# Nanobody variants against a LigA domain protein

Target, an extradiol ring-cleavage dioxygenase LigAB LigA subunit domain-containing protein from Gammaproteobacteria: MSTLSQFINDLATNLKLQQDFLDDPAATMQSYGLQSHEIDAVLAGDKVKVEQLTGHAVLPVTFIFPAK

Starting binder, a 119-residue nanobody (VHH): EVQLVESGGGVVQPGGSLRLSCAASGFTFSKYAMSWVRQAPGKGPEWVSWISANGDFTFYADSVKGRFTISRDNSKNTLYLQMNSLRPEDTALYYCATDRSKARGGGSSSQGTLVTVSS

Predicted complex (target, then binder):
Amino acid sequence: MSTLSQFINDLATNLKLQQDFLDDPAATMQSYGLQSHEIDAVLAGDKVKVEQLTGHAVLPVTFIFPAK
Amino acid sequence: EVQLVESGGGVVQPGGSLRLSCAASGFTFSKYAMSWVRQAPGKGPEWVSWISANGDFTFYADSVKGRFTISRDNSKNTLYLQMNSLRPEDTALYYCATDRSKARGGGSSSQGTLVTVSS
Repeated sequence: MSTLSQFINDLATNLKLQQDFLDDPAATMQSYGLQSHEIDAVLAGDKVKVEQLTGHAVLPVTFIFPAK
Repeated sequence: EVQLVESGGGVVQPGGSLRLSCAASGFTFSKYAMSWVRQAPGKGPEWVSWISANGDFTFYADSVKGRFTISRDNSKNTLYLQMNSLRPEDTALYYCATDRSKARGGGSSSQGTLVTVSS
């Protein structure tokens, strides 16, 4: 449901979005529709807040998606 | 003034490893996400990896996933890139960047560190 959850899932498989994120993470998240507090949580690395915003009980320590 | 100084580049054979460092000064390093960018001769910049301010979230270009590891030590104001299983196509000048300095383009005093992967 949350836009942040959609962003994380889309980022895992969308090569253009991945390239845009690496180029300018904040601008990419804004254009995707994330709110400032969501963007701040990602940039800071605030795992607890990201888990709260996405409704996931546990997220990996890293945000990286497997290469394959 | 923001200063980012890269080091650790060199010449290695395919399959080799290098560890790059980026020493940061002039800003509160721990408050900003950081990136590694590379530029091969005659090509535009390619973003390689990204790390959140506290180091807990990382992201990689598909071309380097599984081979490169970004990390940071906020107590030393230093960003790292561990590069394993290097390939000739990884040959490039490597820079670190922060969102503070990114919009200024290539006008900064940063020199980067050259990585050459050649047999």

The site is largely helical. It brings together the target's hydrophobic Leu11, Phe21, Leu22, Pro25, Val42 and Leu43, beside accessible backbone at Ala44 and Gly45. The starting binder meets it mainly through CDR2: Trp50, Phe57 and Phe59 supply aromatic surface, while Ala53 and Asn54 hydrogen-bond to the target backbone.

All structures and binding outcomes here are computed, with no experimental measurements behind them. Each variant is built on and compared with the reference, the best design so far. Numbering is sequential along each chain and follows no antibody scheme.

## 1. K102N

Predicted binding deteriorates after K102N. Binder Lys102, in CDR3, has no stable target contact, and the Asn variant cannot be placed reliably. The mutation removes a positive charge and shortens the side chain, but the contacts do not explain the loss.

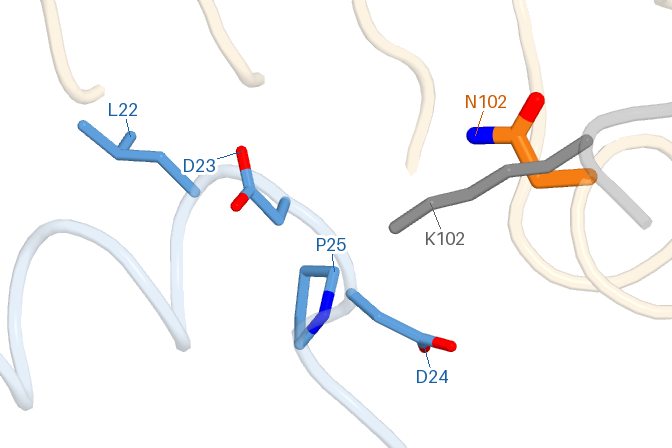
K102N near target Leu22 to Pro25, with the old side chain gray, the new one orange and target residues blue. Throughout, dashed lines are the polar contacts of just the one model drawn; the text goes by what most predictions agree on, which may be fewer bonds.

## 2. K102Y

The computed effect of K102Y, judged against the reference, is a large reduction in binding. The binding geometry is again uncertain. Both neutral replacements fare worse than Lys, so its charge may matter near the target's acidic Asp23 and Asp24.

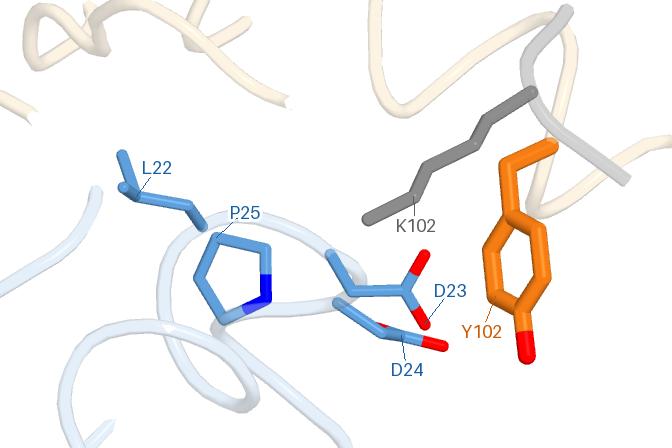
K102Y overlaid on the reference pose, with target Leu22 to Pro25.

## 3. T58K

With T58K, binding is expected to be comparable. Binder Thr58, in CDR2, shares a backbone hydrogen bond with target Ile64, whereas Lys58 only grazes target Phe65. That bond therefore seems dispensable. The reference keeps Thr58.

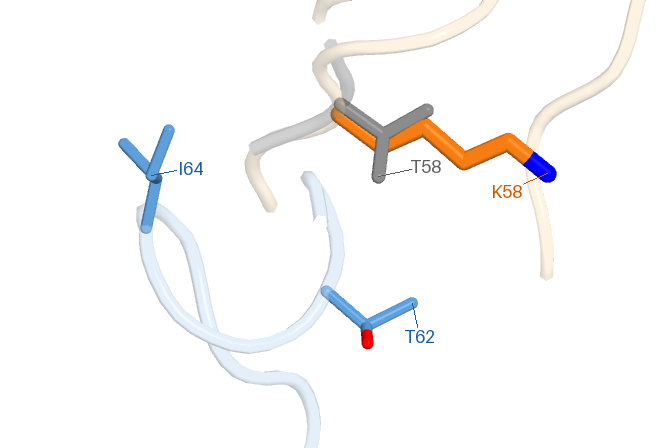
T58K beside target Thr62 and Ile64.

## 4. W50P and K102G

According to the structural model, W50P with K102G greatly decreases binding. Binder Trp50 covers target Phe21, Pro25, Val42 and Leu43, a broad hydrophobic patch that proline is unlikely to span. The variant has no dependable placement, however, and the loss of binder Lys102 may contribute too.

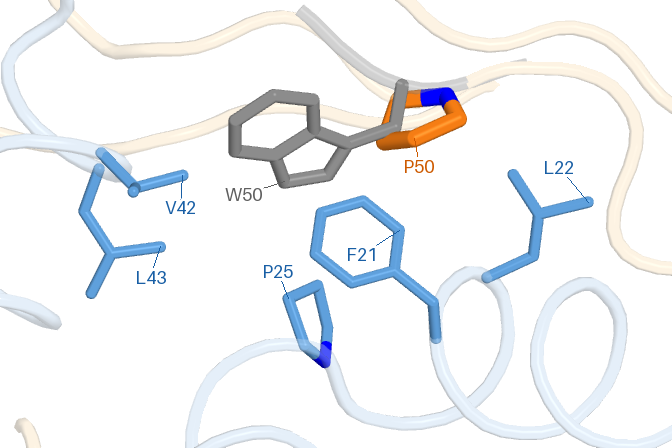
W50P overlaid on the reference pose, with target Phe21, Pro25, Val42 and Leu43.

## 5. S52I and T58V

Predicted binding deteriorates sharply after S52I and T58V. Binder Ser52 lightly contacts target Val42 to Gly45, and binder Thr58 bonds to target Ile64 through its backbone. Isoleucine may crowd the target where the small serine fits, but the new geometry is unresolved and neither mutation is isolated.

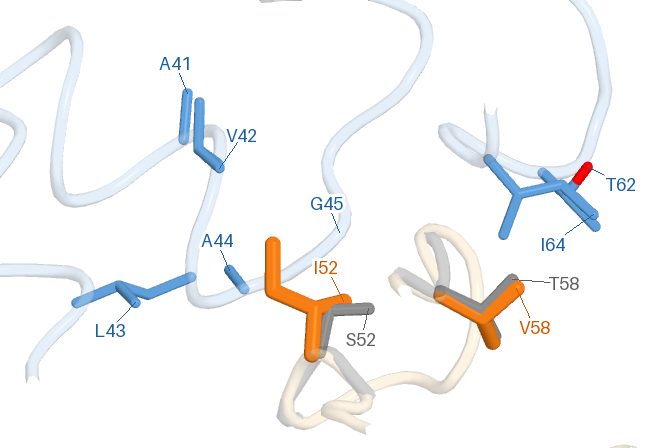
S52I and T58V overlaid on the reference pose, with target Ala41 to Gly45, Thr62 and Ile64.

## 6. N54F and D56M

The modelled effect of N54F with D56M is a large reduction in binding. Binder Asn54 hydrogen-bonds to the backbone of target Ala44 and Gly45, while binder Asp56 only brushes that glycine. A phenyl ring cannot replace the amide's hydrogen bonds. This is a plausible cause, although the mutations come together and the variant's pose is uncertain.

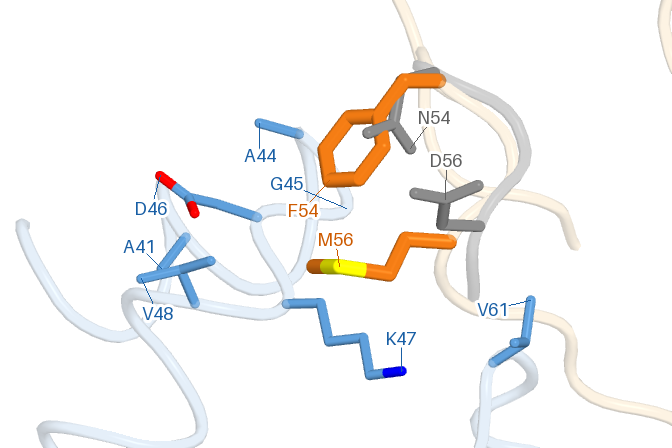
N54F and D56M overlaid on the reference pose, with target Ala44 to Val48.

## 7. A53M and D56Y

If A53M and D56Y are made, binding is predicted to be better. Binder Met53 keeps alanine's backbone hydrogen bond to target Leu43 and its contact with target Ala44, and now also nestles against that leucine. Binder Tyr56 lies against target Gly45 and Lys47, where Asp made little contact. Both larger side chains probably bury more surface, though their shares are unknown. This variant becomes the reference.

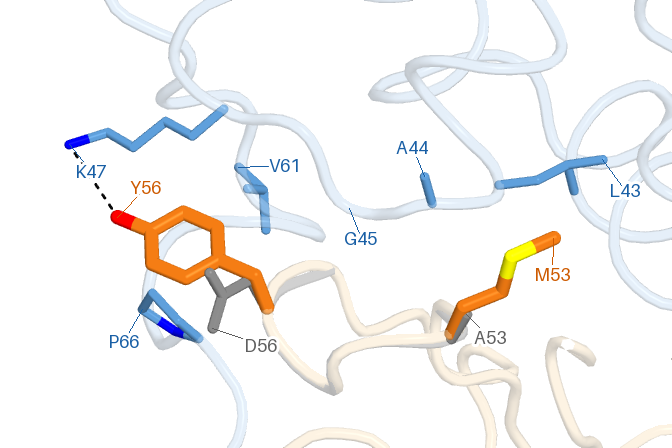
A53M and D56Y with target Leu43, Ala44, Gly45 and Lys47.

## 8. F57Y

In the model, F57Y leaves binding essentially unaffected. Binder Phe57 contacts target Val42, Gly45, Lys47, Val50, Val58 and Phe63. Tyrosine retains target Val42, Gly45 and Val50 and exchanges the rest for Phe65. The added hydroxyl appears tolerated without benefit, and the reference keeps Phe57.

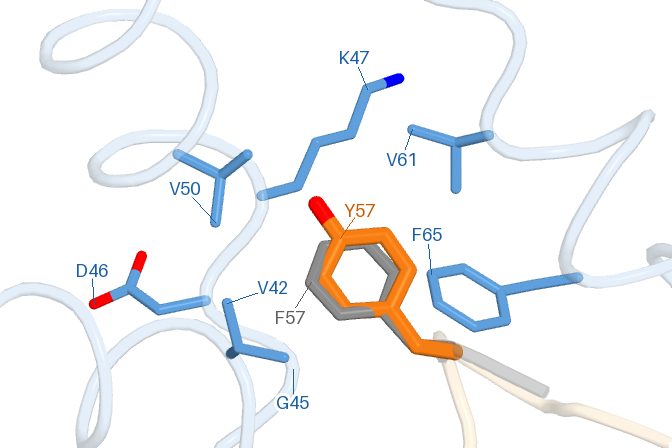
F57Y with target Val42, Gly45, Val50 and Phe65.

## 9. F57V and A103S

Predicted binding improves after F57V and A103S. Of the ring's former partners, binder Val57 keeps only target Gly45, and CDR3 position 103 has no persistent contact as either Ala or Ser.

The binder also shifts. Its framework Trp47 leaves target Leu22 for Leu11 and Phe21, its Phe59 gains target Ile8, and its Tyr56 loosens from target Gly45. The smaller residue at 57 may let other aromatics settle against the helices, but a contribution from Ser103 cannot be excluded. Both mutations carry forward.

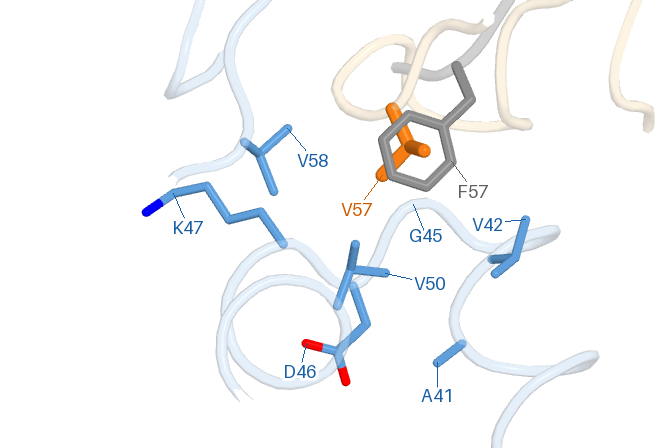
F57V with target Val42, Gly45, Lys47 and Val50.

## 10. V57H

Against the new reference, the computed effect of V57H is a large reduction in binding. Binder Val57 rests on target Gly45, while the His variant finds no reliable fit. Phe and Tyr were accommodated in the earlier pose, so size alone is an incomplete explanation. The polar imidazole may suit this spot poorly.

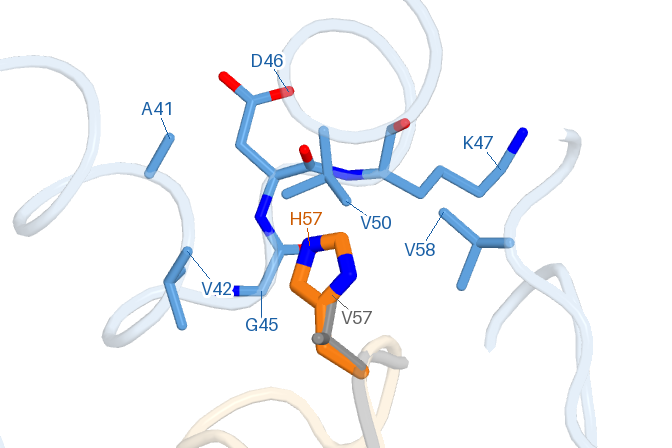
V57H overlaid on the reference pose, with target Val42, Gly45 and Val50.

## 11. M53G and Y56D

With M53G and Y56D, binding is expected to be much poorer. Glycine removes the binder side chain that covers target Leu43 and Ala44, and may make CDR2 more flexible. Aspartate replaces a ring that skims target Gly45, Pro60, Phe63, Phe65 and Pro66. The resulting pose is uncertain, and either loss could matter.

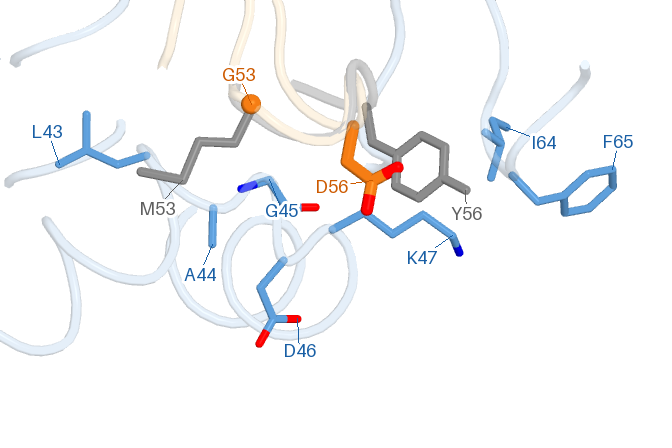
M53G and Y56D overlaid on the reference pose, with target Leu43 to Lys47 and Phe65.

## 12. Y56D and V57F

According to the model, Y56D with V57F strongly decreases binding. Both restored residues gain local contact: binder Asp56 meets target Lys47, and binder Phe57 reaches target Val42, Lys47 and Val50 as well as Gly45.

The pose shifts, however. Binder Trp47 leaves target Leu11 and Gln18 for Leu22 and Asp23, binder Val37 loses target Leu22, and binder Trp50 gains target Pro25. This resembles the starting arrangement, suggesting that how the framework sits matters more than extra contact at the mutated positions.

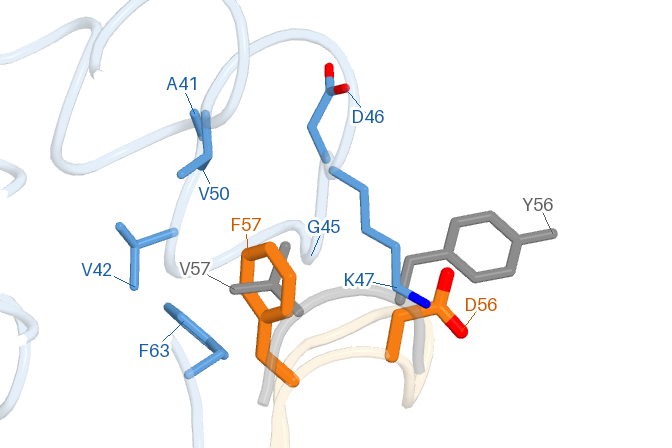
Y56D and V57F with target Val42, Gly45, Lys47 and Val50.

## 13. A33P

Computed binding improves after A33P. Binder Ala33, in CDR1, has no lasting target contact, whereas proline reaches target Leu43. Its nonpolar ring joins binder Trp50 and Met53 around that leucine, probably burying it further, and may also stiffen the loop. Pro33 enters the reference.

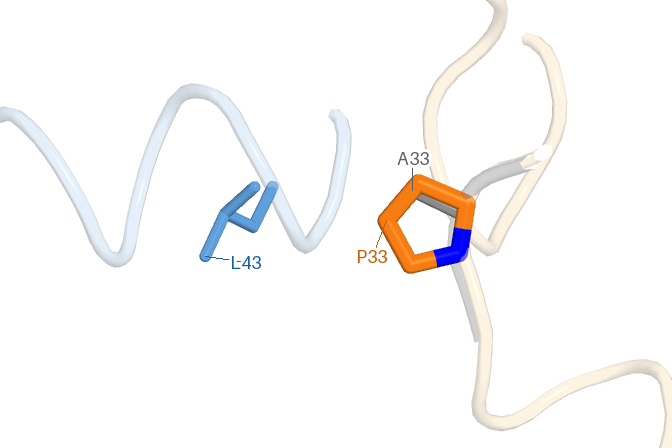
A33P beside target Leu43.

## 14. F59E

The predicted effect of F59E is a large reduction in binding. Binder Phe59 sits among target Ile8, Leu11, Phe21 and Val42. The Glu variant cannot be positioned with confidence, but the likely cost is losing the ring and bringing a charge, stripped of water, into a hydrophobic pocket.

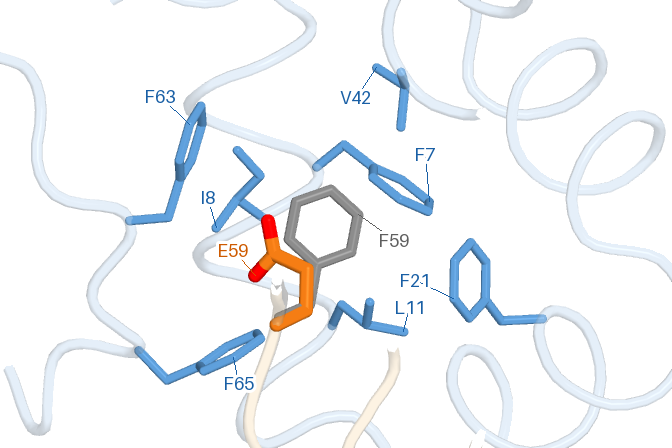
F59E overlaid on the reference pose, with target Ile8, Leu11, Phe21 and Val42.

## 15. M53L and Y56D

If M53L and Y56D are made, binding is expected to be poorer. Binder Leu53 preserves methionine's backbone bond and its contacts with target Leu43 and Ala44. Binder Asp56, like Tyr, only grazes target Gly45 and Lys47. The visible loss is between binder Pro33 and target Leu43, perhaps because the branched side chain at 53 alters the local fit, although Y56D may also contribute.

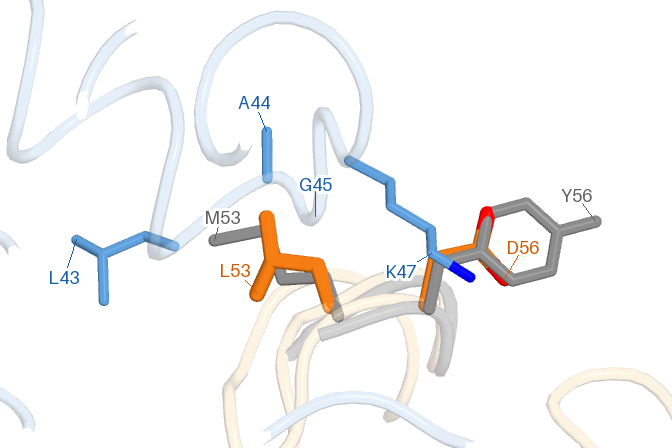
M53L and Y56D with target Leu43, Ala44, Gly45 and Lys47.

## 16. M53V and N54Q

In the model, M53V with N54Q greatly decreases binding. Binder Met53 and Asn54 together hold target Leu43 to Gly45. Valine shortens the nonpolar reach, while glutamine moves the hydrogen-bonding amide one carbon farther out. Either could spoil the fit, but there is no trustworthy pose to distinguish them.

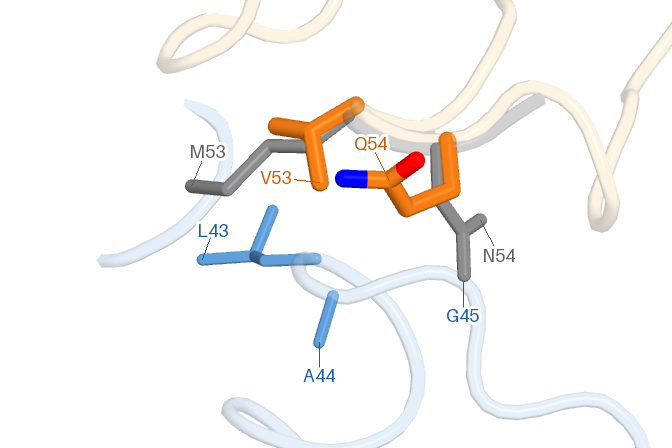
M53V and N54Q with target Leu43, Ala44 and Gly45.

## 17. M53A and Y56D

Predicted binding deteriorates steeply after M53A and Y56D. Binder Ala53 loses the backbone bond and retains only a glancing contact with target Leu43, which also parts from binder Pro33. Binder position 56 stays peripheral. Variant 15 differs only in having Leu at 53 and loses less, which supports a sizeable hydrophobic side chain there.

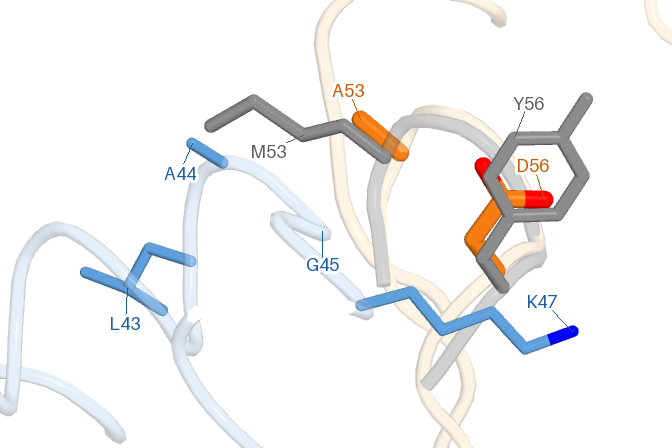
M53A and Y56D with target Leu43, Ala44, Gly45 and Lys47.

## 18. M53A and V57F

The computed effect of M53A with V57F is a large reduction in binding. Binder Ala53 keeps the backbone bond and its contact with target Ala44, but no longer covers target Leu43. Binder Phe57 adds target Val42, Val50 and Val58.

As the pose shifts, binder Trp47 trades target Leu11 and Gln18 for a hydrogen bond to the backbone of target Leu22. That leucine loses binder Val37 and gains binder Phe59, while binder Trp50 picks up target Pro25. Variant 12 moves similarly, pointing to the shared Phe57 as the likely cause of the shift.

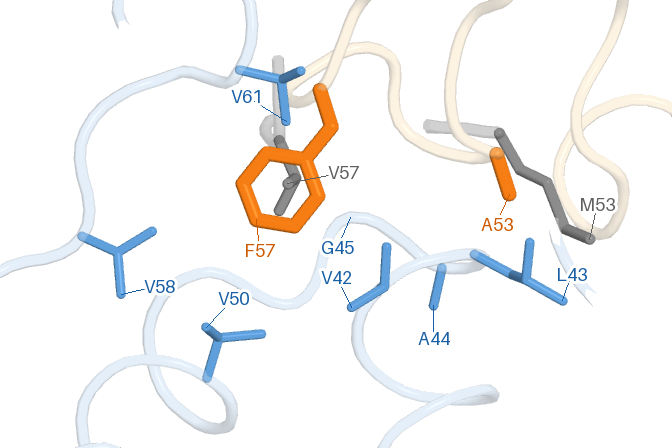
M53A and V57F with target Val42 to Gly45, Val50 and Val58.

## The best design and what the target favors

The best design is variant 13: EVQLVESGGGVVQPGGSLRLSCAASGFTFSKYPMSWVRQAPGKGPEWVSWISMNGYVTFYADSVKGRFTISRDNSKNTLYLQMNSLRPEDTALYYCATDRSKSRGGGSSSQGTLVTVSS

It carries A33P, A53M, D56Y, F57V and A103S. It is predicted to bind far better than the starting nanobody, with a confidently modelled interface.

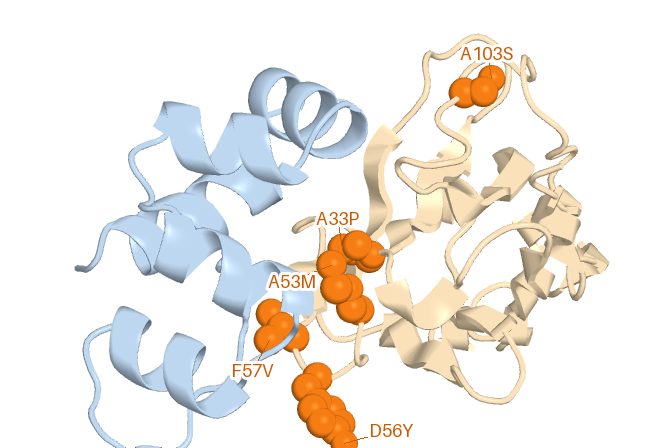
The final complex, with the target pale blue, the binder pale orange and side chains that differ from the start as orange spheres.

The predictions favor hydrophobic cover over the target's helices. Binder Phe59 fills the pocket of target Ile8, Leu11, Phe21 and Val42, while binder Trp50, Pro33 and a long nonpolar residue at 53, preferably Met, surround target Leu43. In the framework, binder Val37 meets target Leu22, binder Trp47 meets target Leu11 and Gln18, and binder Asp62 forms a backbone bond with target Ala12, though none of these is varied.

At target Ala44 and Gly45, the predictions favor the binder's short amide Asn54 for backbone hydrogen bonds, with compact Val57 nearby. Binder Tyr56 accompanies the better designs but is never tested alone. Binder Lys102 is worth keeping and contacts target Asp23 in the final model.

The predictions disfavor Glu at binder position 59, His at 57, Ala in place of a larger residue at 53, and Asn or Tyr at 102. Paired mutations also argue, less directly, against removing Trp50, enlarging Ser52 or Asn54, or restoring Phe57 in the binder.